Reading the interface between a minibinder and a DUF2442 domain

The target was a bacterial protein containing a DUF2442 domain. Its site comprised the N-terminal segment, a loop carrying serines and a tyrosine, and a neighbouring stretch rich in acidic residues. The starting design, a 73-residue minibinder with three helices, faced it mainly with helices 2 and 3.

Target sequence: MKPHHHVSDLKFENDFLIVTIDGETKRYALKEISPILLNAPTAARNIFDISPSGYGIHWPVLDEDISIDGLLGIRHAPHRKKESALSNRLAQ

Starting binder: SNLDFDKIYEEQLSIAEEIVKENGISEDVIYEIMNELSDAFSPLVETKEDKKEMLKLFRKIEKYLYKLLKEAQ

Here is the predicted structure of the unmutated complex.
């Protein structure tokens, strides 16, 4: 079984968040993804927890969360048709 | 929002505990549980506030599951 995403090597440079997601290094301008992180003291920015299963990143001092799907631009539109078998196992 | 995240948390935690009881605790089981949560609930949240509550719920369940994994080692 694989994690939702593999996330590593998170750092900040020049008001950009730099992070490796699923083997690719990504750069995100903080003004686009989080004004809270943009305006935060450096010490608070650098205290973060990356979800081991790769759903998100949490900054406990700032109480800020960023989803990995959100960074990748993955949208979860409410369409029919997810495989109901998987949902049925959880519901049972 | 119309979502009751406290109720969702209690229900999903109970299901996660049943899955662990049936399969044991391992990183593979944790990944399966977290992937199922994301698939089930990510399409249901649209507002920034609901997405934040969903991520908080995922974090609480994930921390609990890794606590169980650590205790089993």
């Amino acid at each position: 079984m694989k994690p939702h995403h593999h996330v590593s090597d998170l750092k900040f440079e020049n008001d950009f968040l730099i992070v490796t997601i699923d083997g690719e290094t990504k750069r995100y301008a903080l003004k686009e993804i989080s004004p809270i992180l943009l305006n935060a003291p450096t010490a608070a920015r650098n205290i973060f927890d990356i979800s081991p299963s790769g759903y998100g990143i949490h900054w406990p001092v700032l109480d800020e969360d960023i989803s990995i799907d959100g960074l990748l631009g993955i949208r979860h539109a409410p369409h029919r048709k997810k495989e109901s078998a998987l949902s049925n196992r959880l519901a049972q | 929002s119309n979502l009751d995240f406290d109720k969702i948390y209690e229900e999903q935690l109970s299901i996660a505990e049943e899955i662990v009881k049936e399969n044991g605790i391992s990183e593979d089981v944790i990944y399966e549980i977290m992937n199922e949560l994301s698939d089930a609930f990510s399409p249901l949240v649209e507002t920034k506030e609901d997405k934040k509550e969903m991520l908080k719920l995922f974090r609480k369940i994930e921390k609990y599951l890794y606590k169980l994994l650590k205790e089993a080692q």

All structures and binding effects here were computed rather than measured, and they may be mistaken. Mutations always refer to the binder, and each step was made on, and compared with, the best design so far.

The first step, S38->T in helix 2, was predicted to boost binding. The serine had hydrogen-bonded to target H4, whereas threonine rested against that histidine. Its extra methyl group may have offered a better fit than the hydrogen bond alone. T38 was carried forward.

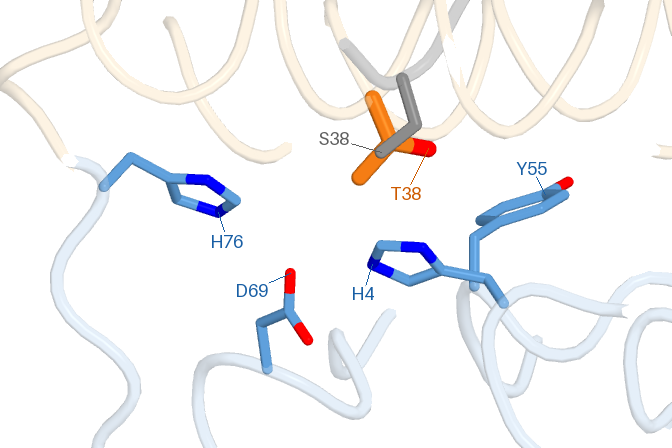
S38->T near target H4, Y55, D69 and H76, with the old side chain gray, the new one orange and target residues blue. Dashes in these pictures mark polar contacts in a single prediction; only those that persist from model to model count as bonds in the text.

With E22->L/E62->I, predicted affinity was far lower. Binder E22, in helix 1, had no stable contact, but E62 in helix 3 had hydrogen-bonded to target S51 and S53 while lying against P52 and Y55. Isoleucine cannot make those bonds, which may explain why the variant could not be placed reliably on the target.

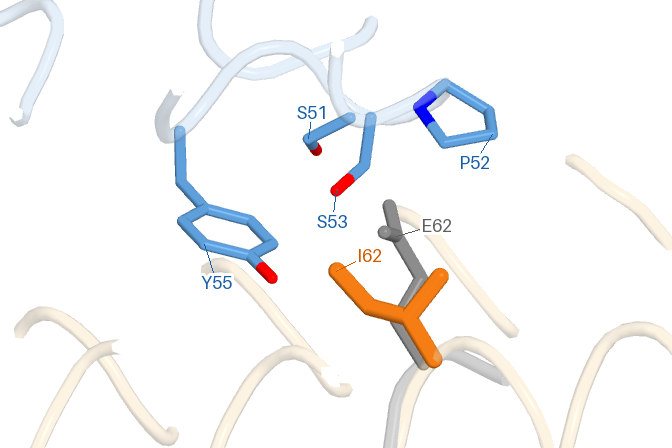
E62->I, overlaid on the earlier pose, with target S51, P52, S53 and Y55.

E22->G/K52->R left predicted binding about the same and was not kept. Position 22 stayed off the interface. In helix 3, arginine preserved the lysine's hydrogen bond to the backbone of target D63 and moved its salt bridge from D63 to E64. Either positive side chain seemed to suit this acidic stretch.

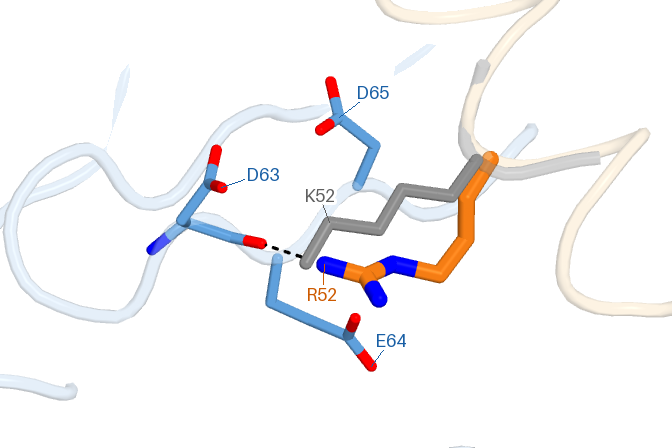
K52->R beside target D63, E64 and D65.

For K51->E in helix 3, the predicted effect was neutral. The lysine had no lasting partner and the glutamate only grazed target S67, so the charge reversal altered little at the interface. It was set aside.

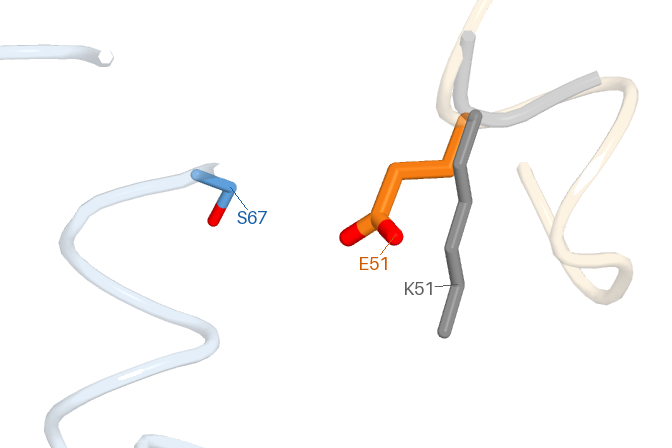
K51->E near target S67.

L3->N/E36->D/L55->Y was predicted to destabilize the complex. Binder position 3 touched nothing, and shortening E36 gave up its contacts with target L86 and S87. Binder L55 had nestled among target Y55, D65, I66 and S67, but the bulkier tyrosine reached only Y55 and D65. The binder shifted, and its N35 lost hydrogen bonds to the backbone of target K2 and H4. Crowding at position 55 was a plausible cause, though not an isolated one.

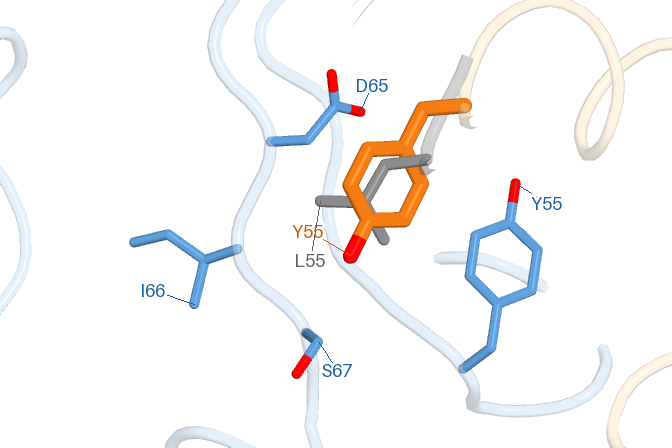
Binder L55->Y with target Y55, D65, I66 and S67.

E32->D/E62->D was predicted to diminish binding sharply. Binder D32 still met target M1. D62 kept a hydrogen bond to target S53 but no longer reached S51, P52 or the S53 backbone, and binder L55 lost touch with target Y55. Since both charges were preserved, the result suggested that side-chain length mattered, most likely at position 62.

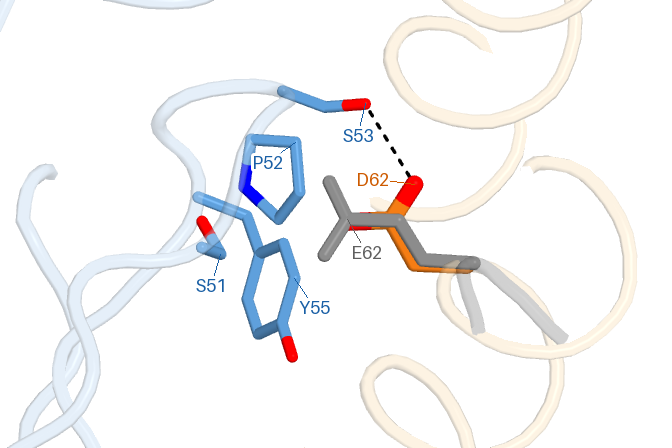
E62->D with target S51, P52, S53 and Y55.

The predicted effect of Q12->F/L37->R/E62->H was strongly negative, and no dependable binding arrangement emerged. Binder Q12 in helix 1 had leaned on target L90, which L37 in helix 2 only brushed. Histidine can form hydrogen bonds, but probably could not copy the glutamate's reach and geometry in the serine loop. The other mutations may also have contributed.

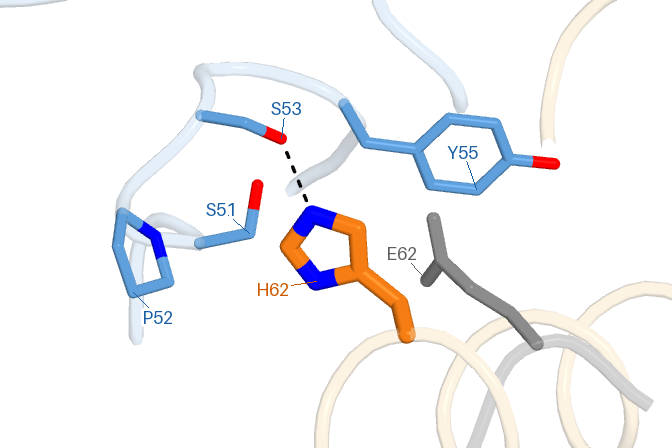
E62->H with target S51, P52, S53 and Y55.

N35->F/F58->M/E62->L likewise gave much lower predicted affinity, with the binder's position left uncertain. Binder N35 had bonded to the backbone of target K2 and H4, and F58 had lain against target Y55. The step removed polar anchors from both helices 2 and 3 and replaced an aromatic ring, so no single cause could be assigned.

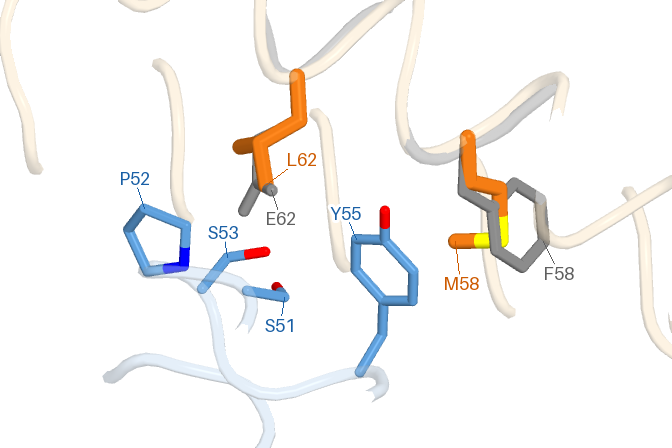
E62->L and F58->M, overlaid on the earlier pose, with target S51, P52, S53 and Y55.

Q12->W/D28->V/K52->Q was predicted to destabilize the complex greatly. The binder moved, and its W12 did not retain the contact with target L90, although V28 still touched target M1. Neutral Q52 traded the salt bridge with target D63 for contacts with D65. Either the lost charge or the change in helix 1 could have been costly.

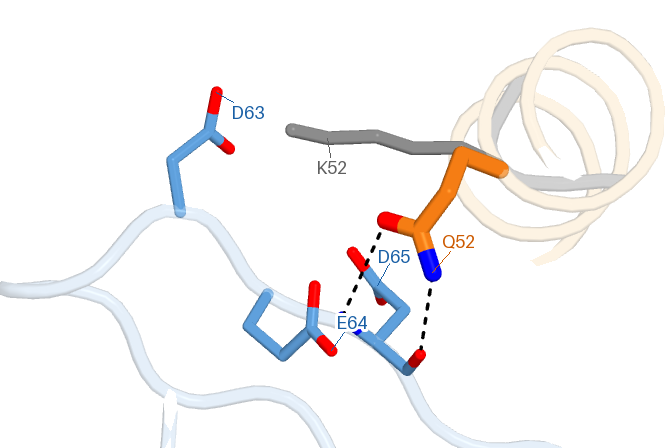
K52->Q beside target D63, E64 and D65.

Predicted affinity was far lower for D39->P/E62->L, which could not be positioned with any certainty. Binder D39 had only skimmed target H4 and H76, but proline there could distort helix 2. Leucine at 62 again offered the target's serines no hydrogen-bonding partner.

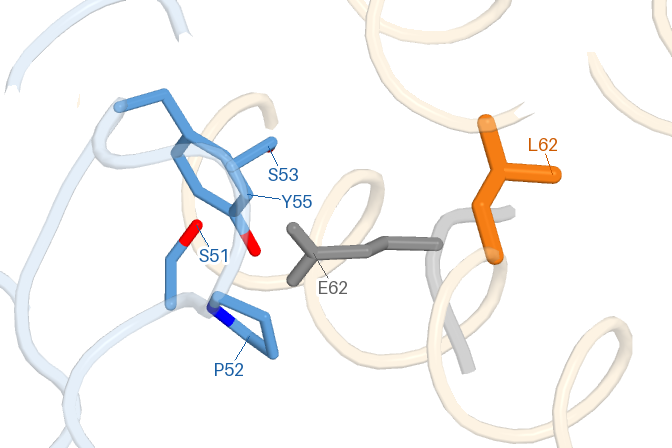
E62->L, overlaid on the earlier pose, with target S51, P52, S53 and Y55.

The single mutation F58->Y was predicted to diminish binding. The ring still met target Y55, yet binder T38 lost target H4, and binder S42 and P43 lost target H76. The added hydroxyl may have been hard to accommodate, disturbing how helix 2 sat.

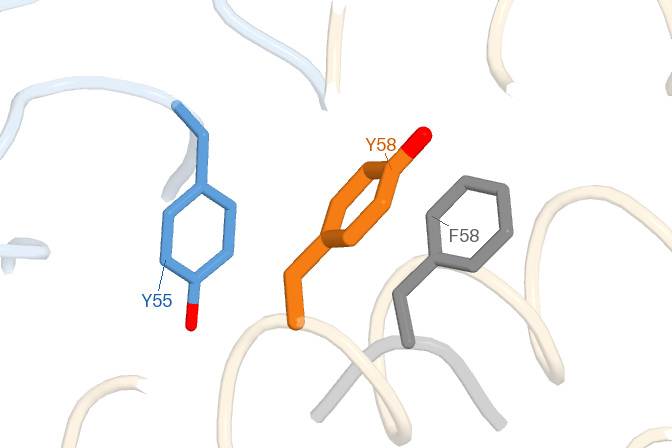
F58->Y against target Y55.

Q12->L alone had a large negative predicted effect. The glutamine's contact with target L90 gave way to a faint one with L86, while binder N35 gained a hydrogen bond to target H4. These modest changes did not explain the size of the drop.

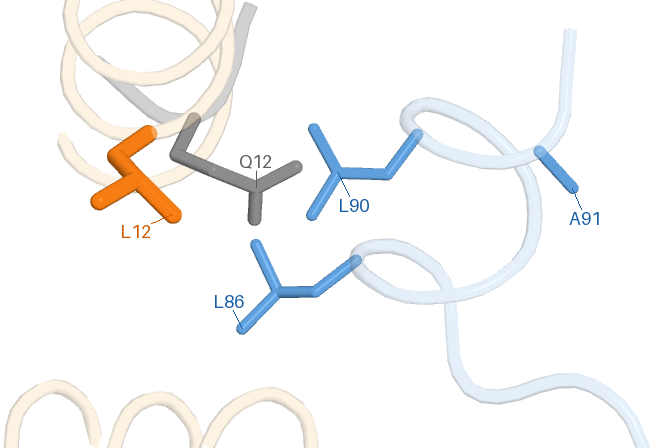
Q12->L near target L86, L90 and A91.

K51->E/F58->L was predicted to stabilize the complex. Binder E51 again grazed target S67, and L58 kept the contact with target Y55, which binder T38 now also reached. Binder P43 moved from target H76 to P78, and D39 came near the like-charged target D69. As K51->E alone had been neutral, the gain probably came from the smaller leucine or from the pairing. Both mutations were carried forward.

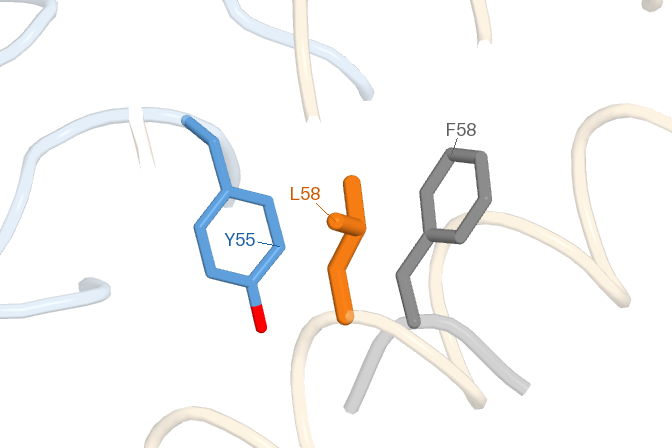
F58->L against target Y55.

With I8->V/E36->K/L58->F, predicted affinity was lower. Binder positions 8 and 36 had no persistent contact before or after, and the restored phenylalanine still met target Y55. The binder shifted, bringing its F41 and L44 onto target L86 while its T38 left target Y55 and its I15 left target R89. Which mutation drove this was unclear.

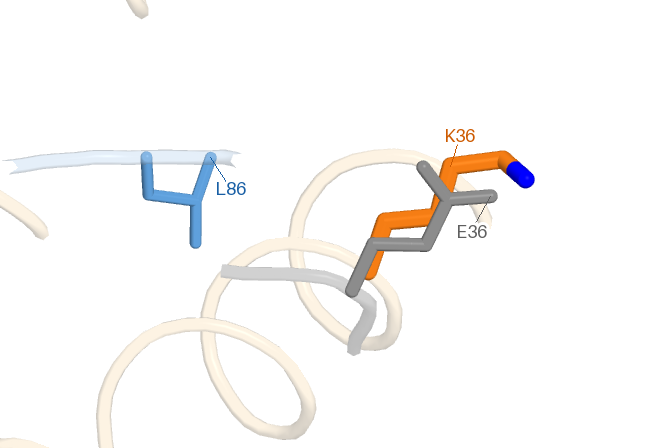
E36->K near target L86.

K21->A/S42->L/L58->F was predicted to boost binding. Binder position 21 stayed off the interface, and F58 remained against target Y55. In helix 2, S42 had touched target H76, whereas leucine lay lightly against target S67, D69 and R75. Binder E51 gained a hydrogen bond to target S67, and E62 exchanged its bond to target S51 for one to Y55. Because L58->F had now accompanied both a loss and a gain, its value apparently depended on its surroundings. All three mutations were kept.

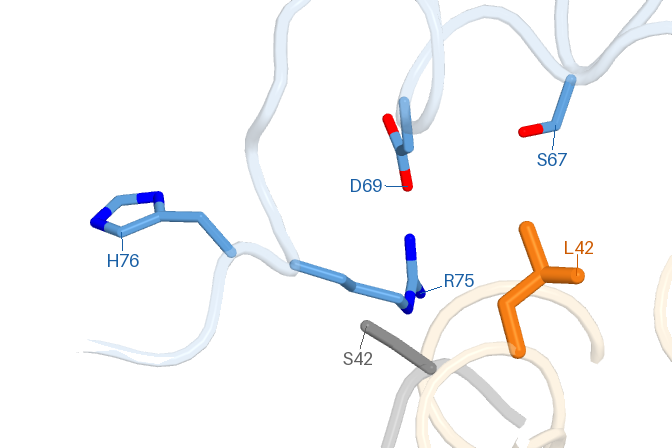
S42->L near target S67, D69, R75 and H76.

E11->S made no appreciable difference to predicted affinity and was not adopted. Neither side chain at this helix 1 position engaged the target consistently.

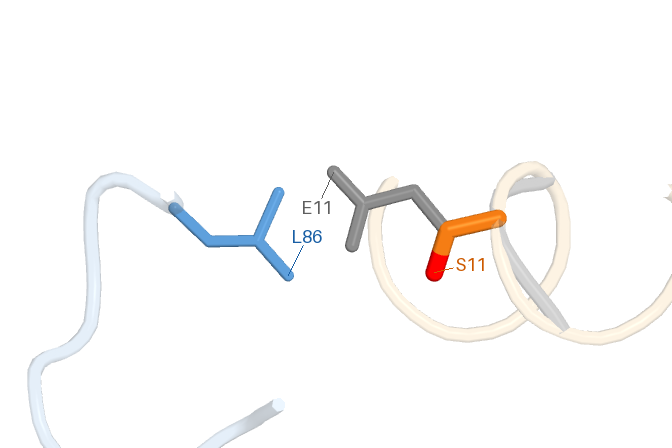
E11->S near target L86, with the earlier binder overlaid on the new pose.

L42->D was predicted to diminish binding severely. The aspartate formed a backbone hydrogen bond with target H76, and binder E62 regained target S51, but the bonds from E51 to target S67 and from E62 to target Y55 disappeared. A negative charge may have been unwelcome near target D69, where neutral serine and leucine had both been tolerated.

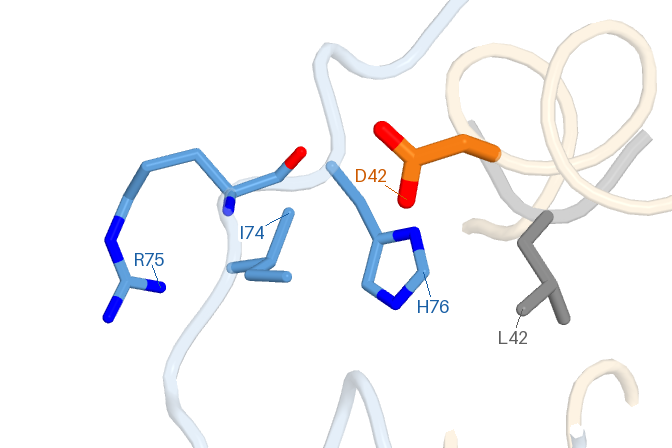
L42->D near target I74, R75 and H76, with the earlier binder overlaid on the new pose.

The best design overall differed from the start by K21->A/S38->T/S42->L/K51->E. Its predicted affinity was far higher, and its interface was modelled with confidence.

Final binder: SNLDFDKIYEEQLSIAEEIVAENGISEDVIYEIMNELTDAFLPLVETKEDEKEMLKLFRKIEKYLYKLLKEAQ

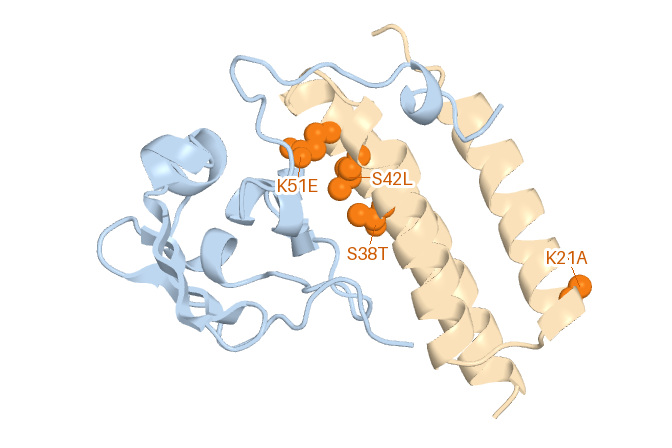
The final complex, with the target pale blue, the binder pale orange and the side chains that differ from the start as orange spheres.

For this target, the predictions favored a glutamate at binder position 62, long enough to hydrogen-bond into the loop from target S51 to Y55. Every replacement came with a large predicted loss, although none was tested alone. Around target Y55 they favored nonpolar side chains, with M34, L55 and phenylalanine or leucine at 58. Facing target D63, E64 and D65, the best design carried positive K52, K56 and R59, with E51 bonding to target S67 nearby.

Along the target's N-terminus, binder Y31 provided a broad contact surface and N35 bonded to the backbone, though neither was varied alone. Threonine was preferred over serine at 38, against target H4. The predictions argued against aspartate at 42, tyrosine at 58 and leucine in place of Q12, and less directly against tyrosine at 55, proline at 39 and removing the positive charge at 52.